# A minibinder at the surface of a short-chain dehydrogenase

The starting design was a 71-residue minibinder with three helices, modelled against a short-chain dehydrogenase from the Terrabacteria group.

Target sequence: MEISGKIALVTGAASGIGRATAIALSGEGASVAVCDIDSEGGTETVSAIAAQGGQASFFEGDVSTPSGVRSLFAAVEAAYGGIDIVHNNAGIMTGDTPGWPEVGLEKIKLVISVNVAGVMMGTGAAIQALRKRGGGAIVNTASVAALGPMPNDPMYAASKAAVVNFTESCAVLAESENIRVNAVLPGMVDTPIIGKTGDGVNPAAWLRPAIAATTFLQPEEIADVVLGLIRDDSKAGSAELVVPPDNS

Starting binder sequence: MMSLKEVIEELYKEVMKYAEGNIVGEGAKKKYKRLMELLEEGKEKSREFRILFQLFLEDVVYYMAYYGDDD

This is the structural model for those sequences.
Amino acid sequence: MEISGKIALVTGAASGIGRATAIALSGEGASVAVCDIDSEGGTETVSAIAAQGGQASFFEGDVSTPSGVRSLFAAVEAAYGGIDIVHNNAGIMTGDTPGWPEVGLEKIKLVISVNVAGVMMGTGAAIQALRKRGGGAIVNTASVAALGPMPNDPMYAASKAAVVNFTESCAVLAESENIRVNAVLPGMVDTPIIGKTGDGVNPAAWLRPAIAATTFLQPEEIADVVLGLIRDDSKAGSAELVVPPDNS
Amino acid sequence: MMSLKEVIEELYKEVMKYAEGNIVGEGAKKKYKRLMELLEEGKEKSREFRILFQLFLEDVVYYMAYYGDDD
């Protein structure tokens, strides 16, 4: 679909892939609803868009609950008059101490509530909104972790595999509703987690050779694929892998 | 600048300082062995290698970020 003049909702948009996607959509002429629980980061995303002459507003939203999803979509529709594009990008890793299998059961439930239920509820609400527009595009952020085992965080890996299967199950909506649902599967992305290997800001010395070898993706590279899925009318139910090219 | 082989060897060495003998270490070892086989076969541009390396990199980075301590 054309992006210019469209209304886009991006969740998890306070940082990382979501921020980069919100900025890229605005750069293509969309009006962007920036959604996150982090209002400081979300406001930074809106400010970055405004500085480039784009249109965006911040919407605080918790995608892990039905009421959070309903309130979010209602607020965005009230502010913009509709929704044409939804990027279900909000997600978390378990990443707690103690780790799996000693991790608390509440954290396991939270990971599923955000990464699985949040995507499914967000897609359900998106379908209702997009119908009023005569169709639209949905992109779900999965991960390369959907494709193989992750012994450190099997809840995260399982959740991302669920997103891929759910997205494939939605493929029929392209023909029946003019609604295309696709997933992006990023590899390792350059995010603040890298700093946690070292002093909290700078990566550990042992990680620097991997960074120098360009084995990490930039959030903007993922955003480019997300926009490509929105534009490509032939893509429905797809799982789009994004890994670094060989640059050695 | 380190070769890709040397990068993978360094990552494996670091994670195994903490993960030797646990389920993460066993998973990392399996990935490491397969990555080394693929490198020896000249398959570093294959889809299998590229996915497996990203999974290996996620194993190492996330484990060390949450469970690795300073040296």
């Amino acid at each position: 679909m054309e992006i210019s003049g469209k209304i886009a909702l991006v969740t998890g948009a306070a940082s990382g892939i979501g921020r980069a996607t919100a900025i890229a959509l605005s750069g293509e002429g969309a009006s962007v609803a920036v959604c996150d629980i982090d209002s400081e980061g979300g406001t930074e995303t809106v400010s970055a868009i405004a500085a480039q002459g784009g249109q965006a507003s911040f919407f605080e939203g918790d995608v892990s609950t039905p009421s959070g999803v309903r309130s979010l979509f209602a607020a965005v529709e009230a502010a913009y008059g509709g929704i044409d594009i939804v990027h279900n990008n909000a997600g978390i890793m378990t990443g707690d101490t103690p780790g799996w299998p000693e991790v608390g059961l509440e954290k396991i439930k939270l990971v599923i509530s955000v990464n699985v239920a949040g995507v499914m509820m967000g897609t359900g609400a998106a379908i209702q909104a997009l119908r009023k527009r005569g169709g639209g595009a949905i992109v779900n952020t999965a991960s390369v972790a959907a494709l193989g085992p992750m012994p450190n965080d099997p809840m995260y890996a399982a959740s991302k595999a669920a997103v891929v299967n759910f997205t494939e199950s939605c493929a029929v909506l392209a023909e029946s509703e003019n609604i295309r649902v696709n997933a992006v599967l990023p590899g390792m992305v350059d995010t603040p987690i890298i700093g946690k290997t070292g002093d909290g800001v700078n990566p550990a010395a042992w990680l620097r050779p991997a960074i120098a070898a360009t084995t990490f993706l930039q959030p903007e590279e993922i955003a480019d694929v997300v926009l490509g899925l929105i534009r490509d009318d032939s893509k429905a139910g797809s799982a789009e892998l994004v890994v670094p090219p060989d640059n050695s | 600048m380190m070769s890709l082989k040397e990068v993978i060897e360094e990552l494996y060495k670091e994670v195994m300082k903490y993960a030797e003998g646990n389920i993460v270490g066993e998973g990392a070892k399996k990935k490491y062995k397969r990555l080394m086989e693929l490198l020896e076969e000249g398959k570093e541009k294959s889809r299998e290698f590229r996915i497996l390396f990203q999974l290996f990199l996620e194993d190492v980075v996330y484990y060390m970020a949450y469970y690795g301590d300073d040296d």

The binder's third helix supplied most of the interface. It ran from the target's V243 and P244, across a largely nonpolar surface around V144 and M188, to the loop bearing G95 and G99. The first helix lay against the target's W206, P209 and A210, and the second reached the target loop from P149 to N152.

All structures and binding effects described here were computed, and none was measured. Each mutant carried a single change and was compared with the parent, meaning the best design up to that point.

## Along the third helix

The first change was R50K. The binder's arginine had rested against the target's V243 and formed hydrogen bonds to the backbone of V243 and P244. The R50K variant was predicted to bind the target better. Lysine gave up those hydrogen bonds, stayed against V243 and formed a salt bridge with the target's D246. Both side chains are positive, so the gain probably came from placement, with the shorter lysine bringing its charge to the carboxylate more readily. This mutant became the parent.

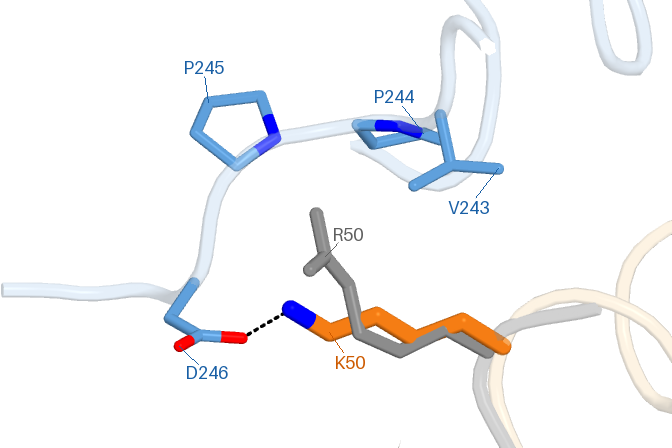
R50K beside the target's V243, P244 and D246, with the old side chain in gray, the new one in orange and target residues in blue. The close-ups each come from a single predicted structure, whose polar contacts are dashed; the description keeps to bonds found in a majority of the models.

Farther along the helix, Y62F removed the hydroxyl from a ring that lay among the target's M93, M188 and I193. The binder with Y62F was expected to bind about as avidly as the parent. Phenylalanine kept those neighbors and also reached the target's M150. In such nonpolar surroundings the ring probably mattered more than its hydroxyl. The parent kept tyrosine.

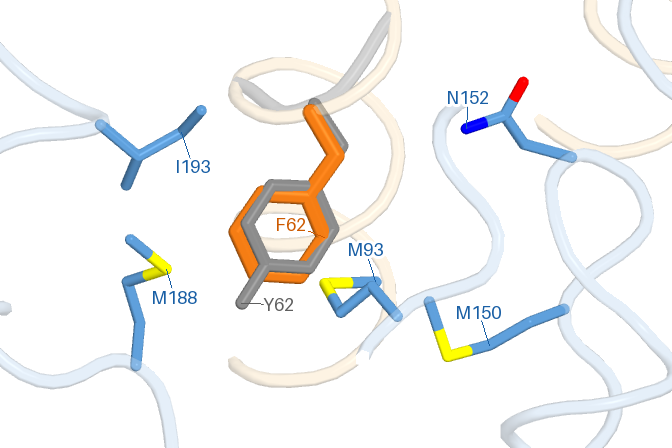
Y62F among the target's M93, M150, M188 and I193.

## The binder's amino-terminal region

M2R put a charged residue in the binder's opening loop, where methionine had touched the target's P209. In this variant, the predicted hold on the target was essentially unchanged. Arginine also leaned on P209, plausibly because its hydrocarbon stem could stand in for methionine. Nearby, the binder's E10 met the target's W206, while its L11 parted from the target's A210. The change was not carried forward.

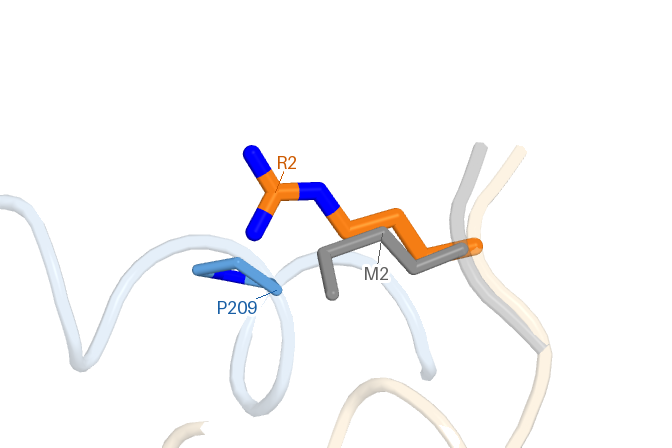
M2R next to the target's P209.

V7L enlarged a first-helix residue that sat against the target's P209 and A210. As modelled, the change appeared to leave binding unaffected. Leucine touched the same residues, and the binder's L11 again lost touch with A210. The extra carbon found no new partner, which may be why it added nothing evident. Valine stayed.

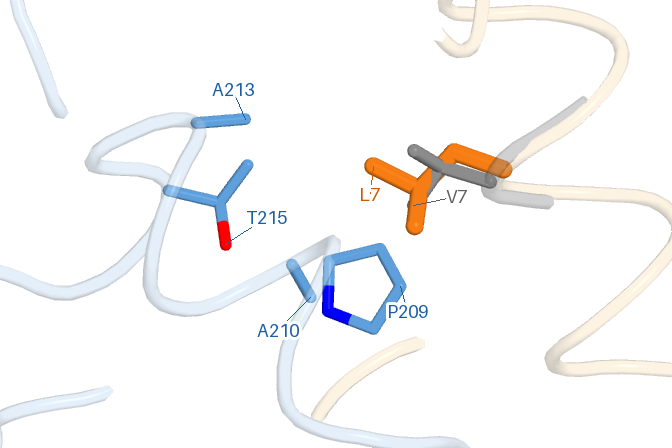
V7L with the target's P209, A210, A213 and T215.

## The flanks: the P149 loop and W206

On the second helix, K31L replaced a lysine that donated a hydrogen bond to the backbone of the target's P149. In this mutant, computed binding was preserved. The leucine side chain could not make that bond and settled against the target's P151 instead. The binder's E10, I23 and E58 gained contact with the target's W206, P101 and M150, respectively, while L11 lost A210. Either the hydrogen bond was worth little or the new contacts made up for it. The parent remained as it was.

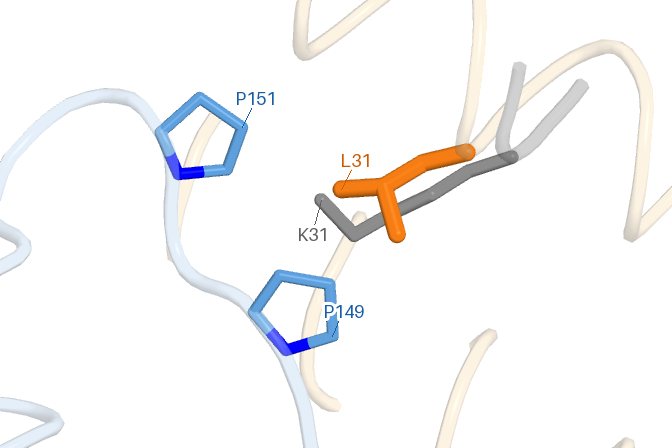
K31L near the target's P149 and P151.

E14K reversed the charge of a first-helix glutamate that lay against the target's W206. Judged against the parent, the variant's predicted hold was neither firmer nor looser. Lysine lay against the same tryptophan, suggesting that this contact depended little on the sign of the charge. The change was not kept.

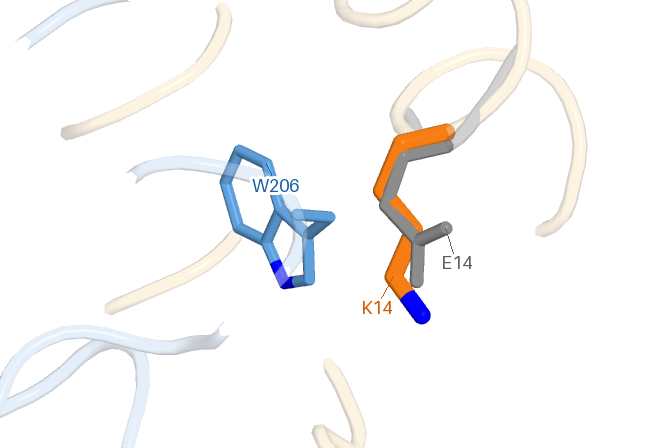
E14K beside the target's W206.

D59F put an aromatic ring on the third helix, in place of an aspartate that only grazed the target's M150 and P151. The D59F variant was predicted to bind the target worse. Phenylalanine pressed against the target's N152, while the binder's Y63 lost its own contact with that residue and L11 lost A210. The ring may have displaced a useful neighbor while gaining only a polar partner poorly suited to it. Aspartate was retained.

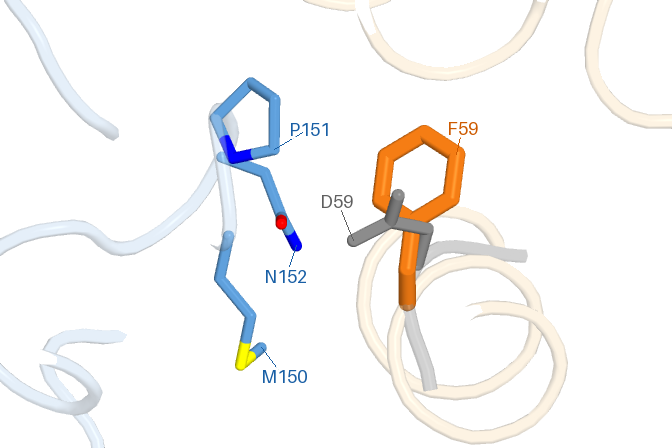
D59F alongside the target's M150, P151 and N152.

E14Q exchanged the glutamate beside the target's W206 for its neutral amide. The binder with E14Q was expected to bind as avidly as the parent. Glutamine maintained the tryptophan contact. Negative, positive and neutral residues had now fared alike here, perhaps because the methylene groups common to all of them did the work. The parent kept E14.

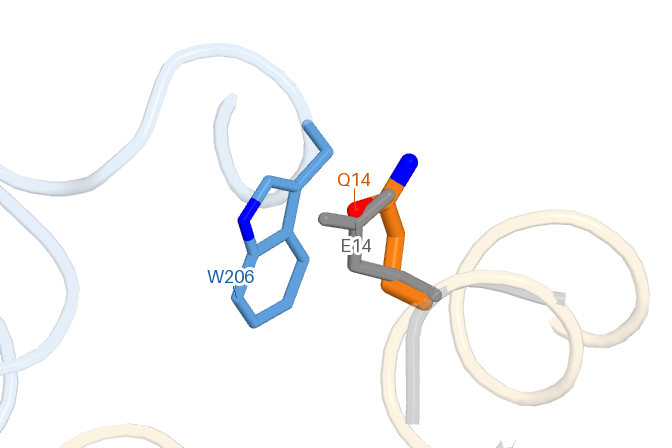
E14Q beside the target's W206.

## The surface around M188

V61S placed a small polar residue in the middle of the third helix, where valine had nestled against the target's M188 and L207. In this variant, the binder's predicted hold was far weaker. Serine made only glancing contact with the target's M188, T197, L207 and F216, and the binder's A65 came away from the target's I193. The change probably left a hydrophobic hollow underfilled and put a hydroxyl where it had few good partners. It was discarded.

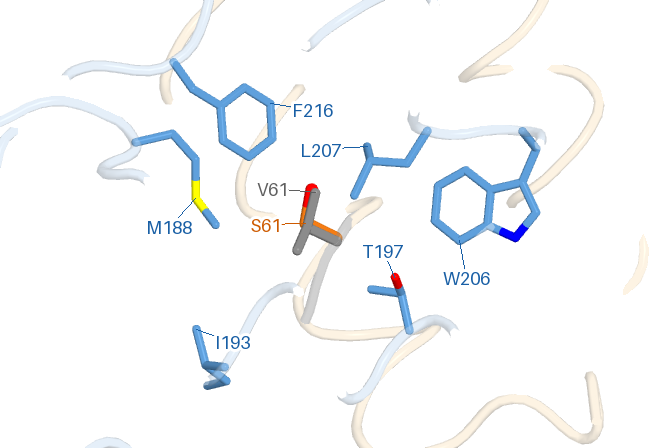
V61S among the target's M188, I193, T197, L207 and F216.

About a helical turn away, E58M replaced a glutamate that lay against the target's M188. In the model, this change appeared to enhance binding. Methionine kept that contact and extended to the target's M150. The binder's L11 lost A210, but that had now happened with better, worse and unchanged outcomes, so it explained little. Shielding a carboxylate from water is costly, and a flexible nonpolar chain likely suited the space between the target's methionines better. This mutant, carrying both R50K and E58M, became the parent.

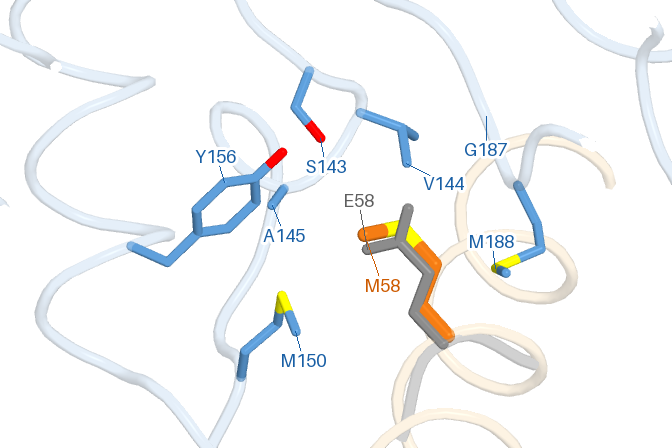
E58M with the target's V144, M150, Y156, G187 and M188.

## Around W206 and L207

E14Q was then made in the new parent, where the glutamate still touched the target's W206. Predicted binding was preserved in this mutant. Glutamine again stayed with the tryptophan. At the far end of the third helix, Y66 gained a hydrogen bond to the backbone of the target's G95, while Y67 lost its bond to the target's D96 and its close contact with G99. These distant shifts had no evident net effect, and the change was not adopted.

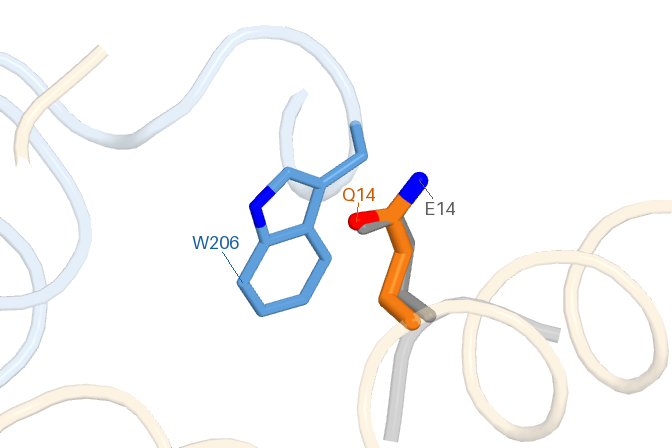
E14Q and the target's W206.

M64L substituted a branched side chain for a third-helix methionine that also rested on the target's W206. Compared with the parent's, this variant's computed hold was neither firmer nor looser. Leucine met the same ring, so either nonpolar residue seemed able to cover it. Methionine remained.

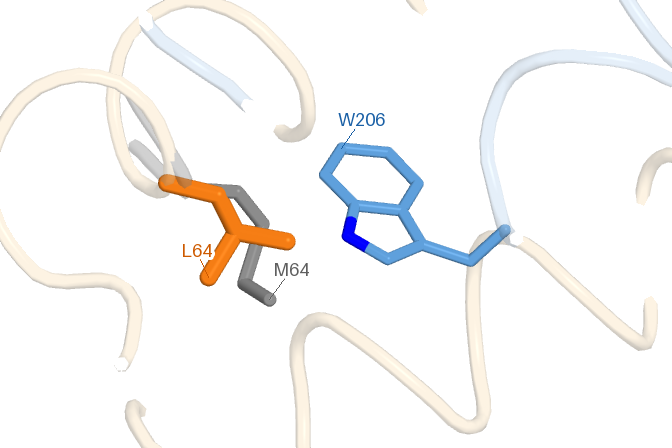
M64L next to the target's W206.

V61I added a carbon to the binder valine that contacted the target's M188 and L207. The V61I variant was predicted to bind about as well as the parent. Isoleucine kept these partners and reached the target's F216, but the binder's L57 lost contact with the target's T215. Taken with the serine mutant, this suggested that the site needed nonpolar bulk and that valine already supplied enough. The parent kept valine.

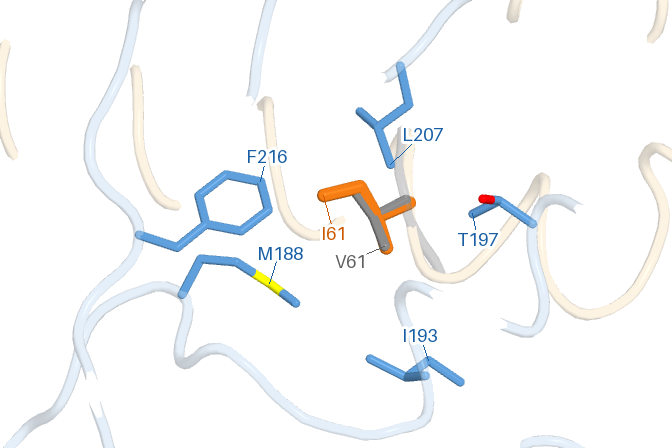
V61I among the target's M188, L207 and F216.

## The stretch from V144 to N152

K31Q put a neutral polar residue in place of the lysine that bonded to the backbone of the target's P149. The binder with K31Q was expected to bind about as avidly as the parent. Glutamine merely brushed P149 and P151. Meanwhile, the binder's I23 met the target's P101, and its D59 touched the target's M150 and formed a hydrogen bond to the backbone of N152. As with leucine, the lysine's bond seemed dispensable, possibly because other contacts compensated. The change was not retained.

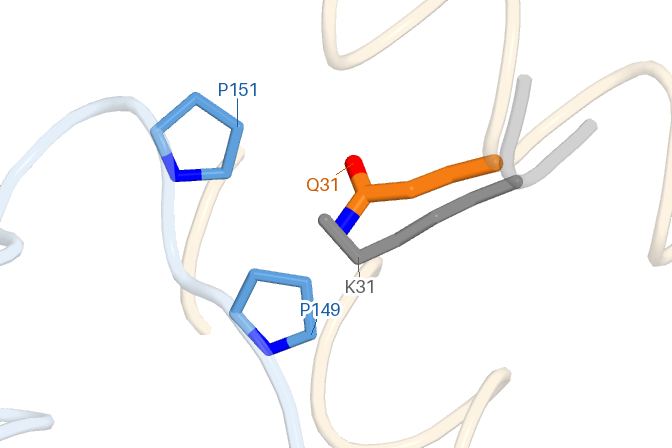
K31Q near the target's P149 and P151.

L55V shortened a third-helix leucine that covered the target's V144, A145 and G148. In this variant, the modelled hold on the target was essentially unchanged. Valine stayed with V144 and G148 but no longer reached A145. The binder's M58 gained contact with the target's G187, and D59 again engaged M150 and the N152 backbone. These adjustments may have offset the smaller side chain. Leucine was kept.

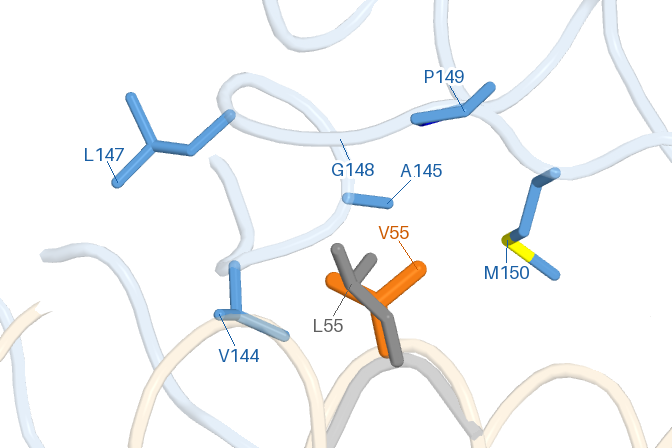
L55V with the target's V144, A145, L147 and G148.

## The interface as a whole

The best design overall carried R50K and E58M. It was predicted to bind better than the starting design, and its interface was modelled with confidence.

Final binder sequence: MMSLKEVIEELYKEVMKYAEGNIVGEGAKKKYKRLMELLEEGKEKSREFKILFQLFLMDVVYYMAYYGDDD

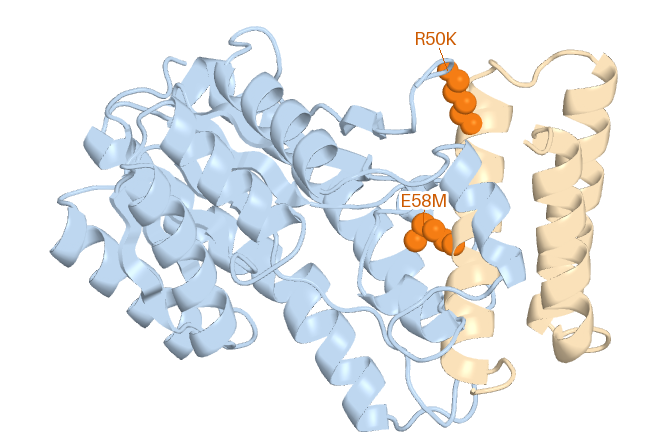
The final complex, with the target in pale blue, the binder in pale orange and the side chains changed by R50K and E58M as orange spheres.

For this target, the predictions favored a helix that presented a nonpolar face to M188 and its neighbors. Binder position 61 called for a hydrophobic side chain, with valine and isoleucine serving about equally. Position 58 did better with methionine than with glutamate, and position 50 did better with a lysine paired to the target's D246 than with arginine. Either tyrosine or phenylalanine suited position 62, leucine or valine position 55, and methionine or leucine position 64. The binder's I51 and L57 added nonpolar contacts, and Q54 formed hydrogen bonds to the backbone of the target's M188 and T215, although no mutant tested these positions.

At the margins, binder positions 2, 7, 14 and 31 accepted every substitution tried without predicted gain. The predictions argued against a bulky aromatic residue at position 59, beside the target's N152, and most strongly against a small polar residue at position 61.